A tyrosine sits on a helix of the YCII-related domain-containing protein from Cellulomonas, with charged residues a turn or two away on either side. That surface is our target, and we approach it with a 93-residue helical minibinder.

Target sequence: MSTQTFVVLLYATEGDWDGADEATKAEYYRQHGDYDDQAADFGVTFLASEALQSVTTAVTLRRSGDDAEVTEGPFAETAEQLGGFYLVTAPNREAVLKHAMLLPEYTIEVREIAQM

Starting binder: SPAARGLKTKENVLLYITMLTIRYVKRLKEGKFKLAEKVKQIAANVIKRFGIKEKEVEELFLRNLGEEFNEKEKEEFFEGLKEIMEQAEKLKQ

This is the structural model for those sequences.
């Protein structure tokens, strides 16, 4: 049996959630439920998953020689920001992507974990 | 879980628990008992984390989703919610 480990990174515009009506929020929760419940159908196993707090709670540390700066906010100011992640095992990246189609309409980055 | 990303307000928490309860009942009716048990545990943990009362979930369900469910389905929801609340009680012990 051969499986690989992937991180699934969920990006979204933070304002989209705050402005959604209840029907949209209910559909969001239903889509996440389908993703969770159907993972085995794709050969996907969850190792870890978490939602992140708002980017307004982020701090960024930058080092230059002996100097260090800590600034409020995310590393990069982009329209879409990282909101959560899954760490999964799966047979291949295609399985991860097919399973991810069940999620709400995030921008999703899938990257294989380097084997040591 | 990344689904928890939007749990910034009590109203969103109540909606999440409501949707988990609907999911729990659905998996039970489908005979998918292992999945149902998982969903019940998730709902119970959220209820404990946020100190949610059974009546608060009932009120949101009836207000927002009640017209989509017949009387039998409403009874199934309330029974499922009661089971979830009992599970949440065990987590406090």
């Amino acid at each position: 049996m051969s499986t690989q480990t992937f991180v699934v990174l969920l990006y979204a515009t933070e304002g989209d959630w705050d402005g959604a009506d209840e029907a949209t929020k209910a559909e969001y929760y239903r889509q996440h439920g389908d993703y969770d419940d159907q993972a085995a159908d794709f050969g996907v196993t969850f190792l870890a998953s978490e939602a992140l707090q708002s980017v307004t709670t982020a701090v960024t540390l930058r080092r230059s020689g002996d100097d260090a700066e800590v600034t409020e906010g995310p590393f990069a100011e982009t329209a879409e920001q990282l909101g959560g992640f899954y760490l999964v095992t799966a047979p291949n990246r295609e399985a991860v992507l097919k399973h991810a189609m069940l999620l709400p309409e995030y921008t999703i980055e899938v990257r294989e974990i380097a084997q040591m | 879980s990344p689904a928890a990303r939007g749990l910034k307000t009590k109203e969103n928490v109540l909606l999440y628990i409501t949707m988990l309860t609907i999911r729990y009942v659905k998996r039970l009716k489908e005979g998918k008992f292992k999945l149902a048990e998982k969903v019940k545990q998730i709902a119970a943990n959220v209820i404990k984390r946020f100190g949610i009362k059974e009546k608060e979930v009932e009120e949101l369900f009836l207000r927002n989703l009640g017209e989509e469910f017949n009387e039998k389905e409403k009874e199934e929801f309330f029974e499922g919610l009661k089971e979830i609340m009992e599970q949440a009680e065990k987590l406090k012990q």

Every structure and outcome here is computed, and none has been confirmed by experiment. Each design makes replacements in the baseline, the best binder so far.

Problem: In the binder, A4 grazes target A51, and Y16 rests against that tyrosine, target Y29. Does A4G+Y16R help or hurt?

Solution: It hurts predicted binding badly, leaving no reliable pose. Glycine may loosen the first helix, or arginine may suit Y29 less well than a ring does.

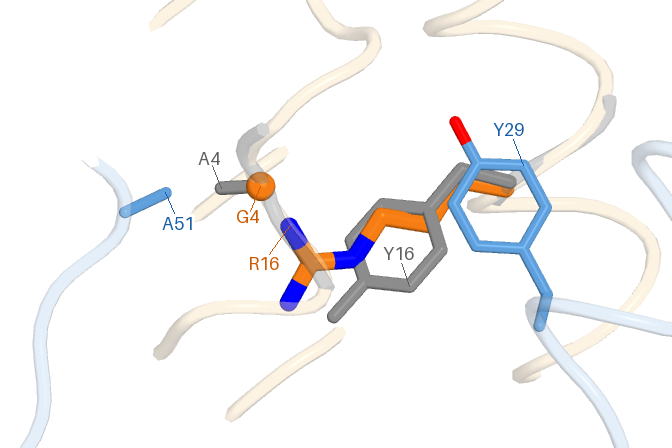
A4G+Y16R beside target Y29 and A51, with old side chains in gray, new ones in orange and target residues in blue. Here and below, any dashes link polar atoms that lie close in one sampled model; the description keeps to bonds found in a majority of the models.

Problem: Binder K8 brushes target S54, while R23 lies against target G33 and forms a salt bridge with D37. Is binding lower or higher after K8S+R23E?

Solution: Predicted binding is much lower, with no convincing complex. Glutamate facing an aspartate suggests charge repulsion, though K8S may contribute.

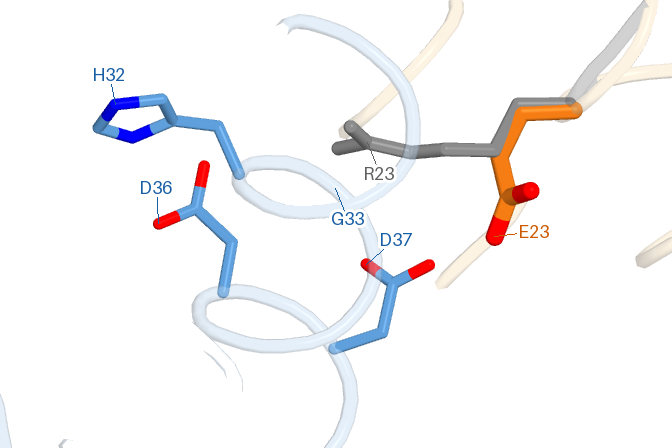
R23E laid onto the baseline pose, near target H32, G33, D36 and D37.

Problem: At the binder's tip, S1 skims target D36, S49, E50 and A51, and A3 sits against target H32. Does S1M+A3R make it bind better?

Solution: No, it is predicted to bind far worse, and its placement becomes uncertain. Two long side chains may be more than this spot can hold.

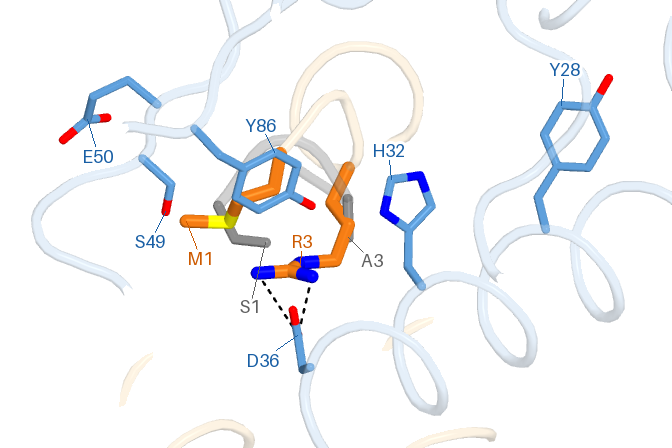
S1M+A3R among target Y28, H32, D36, S49, E50 and Y86.

Problem: N12, in the binder's second helix, touches target K25 and hydrogen-bonds to it. Does binding survive N12D intact?

Solution: Yes, and the prediction improves. D12 forms a salt bridge with K25, and binder K8 gains one with target D18. Aspartate probably helps by adding a complementary charge in nearly the same shape. N12D joins the baseline.

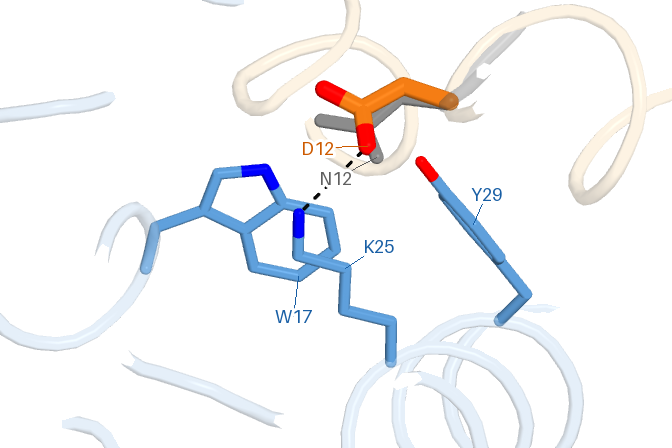
N12D with target W17, K25 and Y29.

Problem: Binder G6 makes a backbone hydrogen bond to target W17, and R23 now pairs with both target D36 and D37. Does G6A+R23L help or hurt?

Solution: It hurts severely in the prediction, and no dependable pose emerges. Leucine cannot form those salt bridges, a plausible cause, although alanine's effect is not separated out.

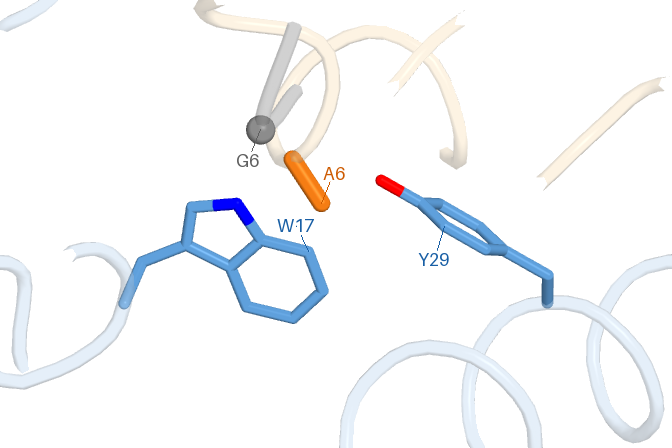
G6A next to target W17 and Y29.

Problem: Binder D12 pairs with target K25, and L35, in the third helix, leans on target D37. Is binding lower or higher after D12W+L35Y?

Solution: Far lower, according to a prediction that cannot place the binder firmly. Tryptophan gives up the charge pair, and either new ring could crowd the interface.

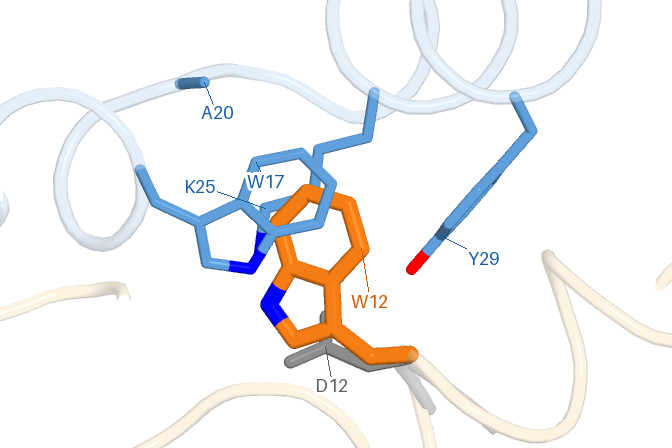
D12W overlaid on the baseline pose, with target W17, A20, K25 and Y29.

Problem: Binder L15 nestles among target E22, K25, A26 and Y29, while V39 only just reaches target D37. Does L15M+V39N improve binding?

Solution: No, computed binding drops steeply, with no trustworthy pose. Flexible methionine may fill leucine's niche poorly, or polar asparagine may unsettle the third helix.

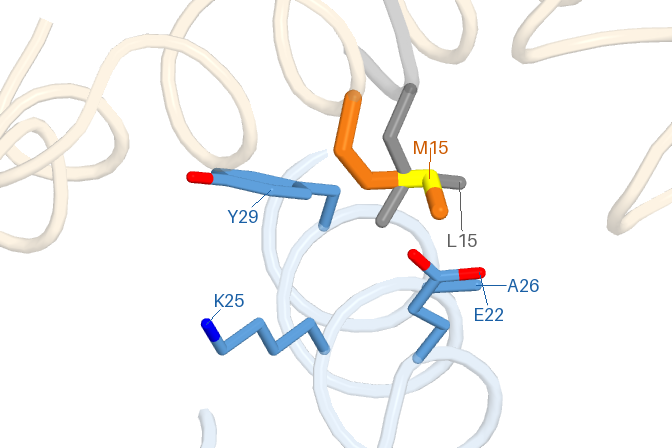
L15M amid target E22, K25, A26 and Y29.

Problem: Binder M19 lies across target A26 and Y29, and L35 meets target D37. Does binding survive M19H+L35Y intact?

Solution: No, it is predicted to weaken sharply, and the pose is unresolved. Histidine may be too polar for this patch, but L35Y now appears in two poor designs and is also a suspect.

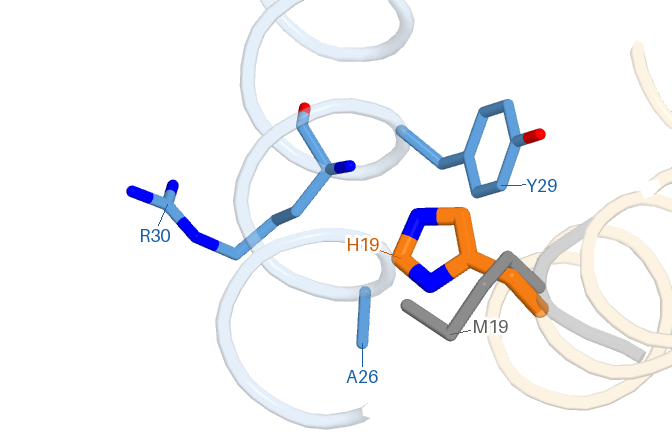
M19H facing target A26, Y29 and R30.

Problem: Back to binder Y16 and its partner, target Y29. Does Y16R alone help or hurt?

Solution: It hurts predicted binding. Arginine still lies against Y29, so keeping the contact is apparently not enough, and an aromatic ring likely fits better. The fall is milder than with A4G+Y16R, though the baseline has changed too.

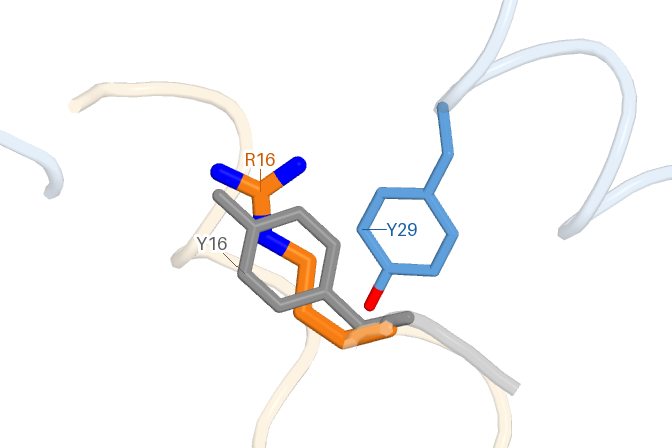
Y16R against target Y29.

Problem: Binder L15 and Y16 both contact target Y29, with L15 also touching target E22, K25 and A26. Is binding lower or higher after L15E+Y16W?

Solution: Modelled binding is much lower, without a credible pose. Glutamate puts a negative charge into a packed spot near E22, which is probably costly. Tryptophan may also be too large.

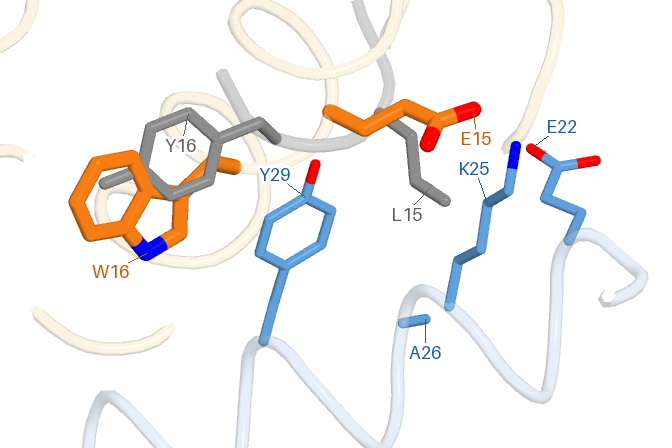
L15E+Y16W alongside target E22, K25, A26 and Y29.

Problem: Binder R27 forms salt bridges with target D34 and D37, while L65, in the fourth helix, has no consistent target contact. Does R27N+L65F make the binder bind better?

Solution: Yes, predicted binding goes up. N27 hydrogen-bonds to D37, and F65 brushes target A26. Elsewhere, binder M19 reaches target R30, and binder R63 pairs with target E22. A small shift in seating may outweigh the lost salt bridges, but neither replacement can claim the credit alone. Both enter the baseline.

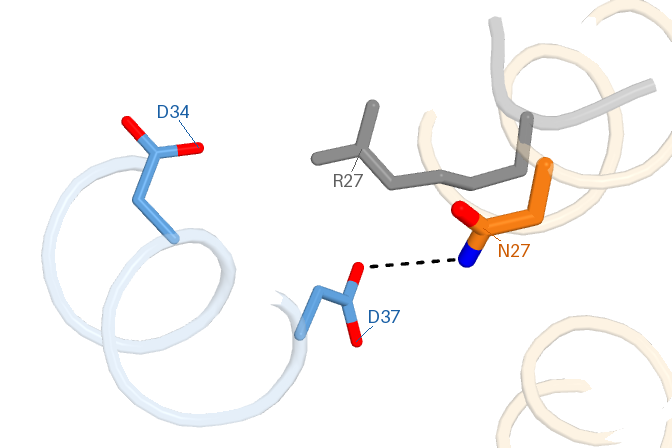
R27N near target D34 and D37.

Problem: Binder R5 rests on target G83. D12 keeps its bridge to target K25 and now also touches and hydrogen-bonds to target W17. Does binding survive R5V+D12V intact?

Solution: No, it weakens greatly in the prediction, and the binder has no settled position. Valine cannot make aspartate's polar contacts, and its branched side chain is generally unfavorable in helices.

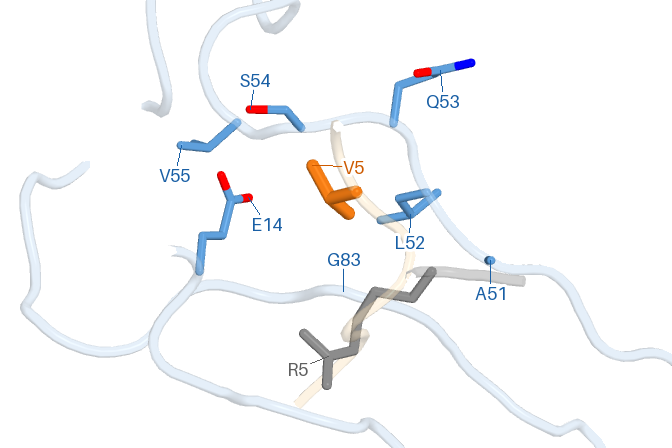
R5V laid onto the baseline pose, near target E14, A51, S54 and G83.

Problem: Binder G6 bonds through its backbone to target W17, and R63 pairs with target E22. Does G6F+R63K help or hurt?

Solution: Neither; predicted binding is about the same, so the baseline stays. F6 keeps the backbone bond and packs against target W17 and Y106, while K63 preserves the salt bridge. Binder R23 gains packing against target D37, but binder K8 loses its packing against W17. The gains and losses may cancel.

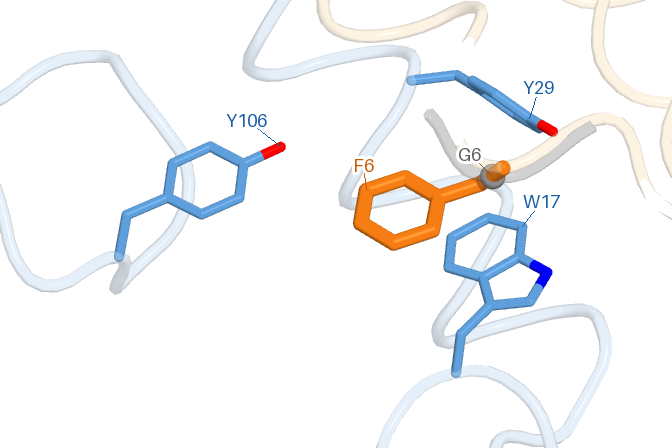
G6F with target W17, Y29 and Y106.

Problem: Binder R5 contacts target G83, and Y16 contacts target Y29. Is binding lower or higher after R5M+Y16T?

Solution: Lower, as computed. M5 keeps G83 and adds target L10, A51 and Y106, and T16 touches and hydrogen-bonds to Y29, but binder M19 loses target R30. As with Y16R, the missing ring may be the cost, though R5M could share the blame.

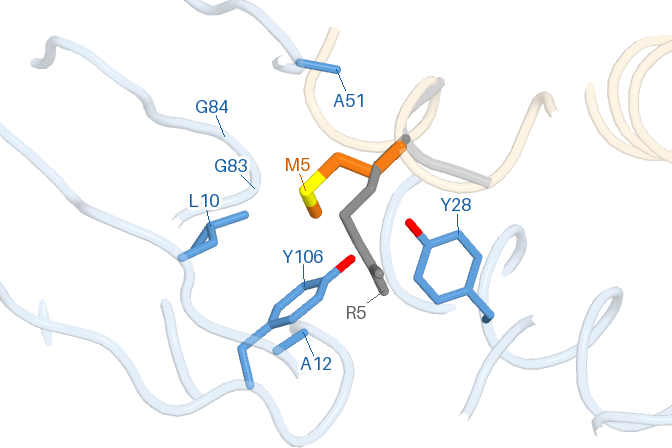
R5M among target L10, A12, Y28, A51, G83, G84 and Y106.

Problem: Binder G6 has its backbone bond to target W17, and L15 sits against target K25, A26 and Y29. Does G6S+L15W strengthen binding?

Solution: No, predicted binding is far worse. S6 keeps the bond, packs against target W17 and Y28, and hydrogen-bonds to Y29. W15 trades target K25 for E22, while binder R63 and N64 both lose their bonds to E22. Since position 6 accommodates even phenylalanine, the likelier culprit is tryptophan pushing the fourth helix away.

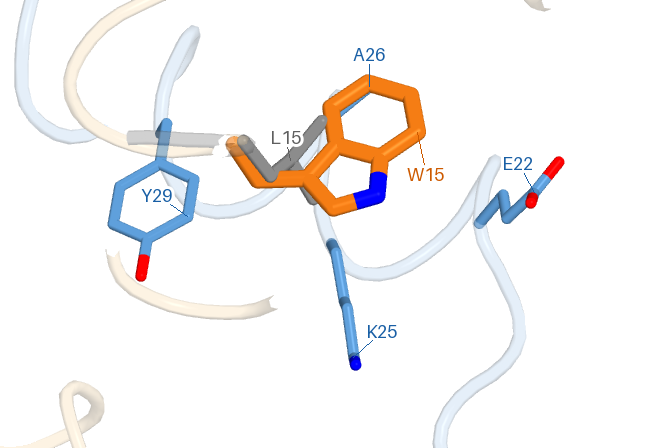
L15W beside target E22, K25, A26 and Y29.

Problem: Binder P2 tucks against the target's strands at L10, S49, E50 and Y86, and M19 covers target A26, Y29 and R30. Does binding survive P2N+M19Y intact?

Solution: No, modelled binding weakens substantially. N2 keeps L10 and Y86, swaps S49 and E50 for target A51 and G84, and hydrogen-bonds to the backbone of target F85. Y19 retains methionine's partners, but binder R63 loses its bridge to target E22. The contacts do not fully explain so large a drop; proline's rigidity may matter.

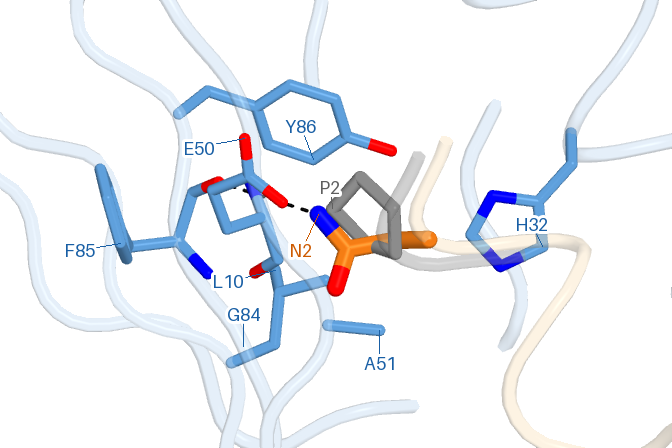
P2N near target L10, H32, E50, A51, G84, F85 and Y86.

The best design overall is N12D+R27N+L65F, which is predicted to bind far better than the start.

Final binder: SPAARGLKTKEDVLLYITMLTIRYVKNLKEGKFKLAEKVKQIAANVIKRFGIKEKEVEELFLRNFGEEFNEKEKEEFFEGLKEIMEQAEKLKQ

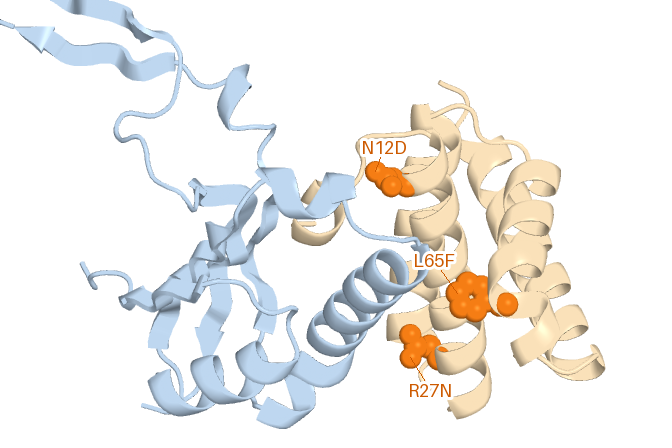
The whole final complex, with the target in pale blue, the binder in pale orange and the side chains of N12D+R27N+L65F as orange spheres.

What does this target want? The predictions favor a helix that covers target Y29 with hydrophobic side chains: leucine at binder position 15, tyrosine at 16 and methionine at 19. Around that patch they favor complementary polar groups, with aspartate at 12 for target K25, arginine at 23 for target D36 and D37, and arginine or lysine at 63 for target E22. Asparagine at 27 and phenylalanine at 65 are favored as a pair. At the binder's tip, the best design keeps P2 against the strands and a small A3 against target H32, while position 6 has room for a ring.

Only the preferences at 12 and 16 rest on single replacements, so the others are more tentative. With that caution, the predictions argue against removing the charges at 12 and 23, giving up the ring at 16, or putting charge or bulk at 15. Nor do they reliably reward extra contacts: several designs reach new target residues, lose an existing interaction elsewhere, and come out no better or worse off.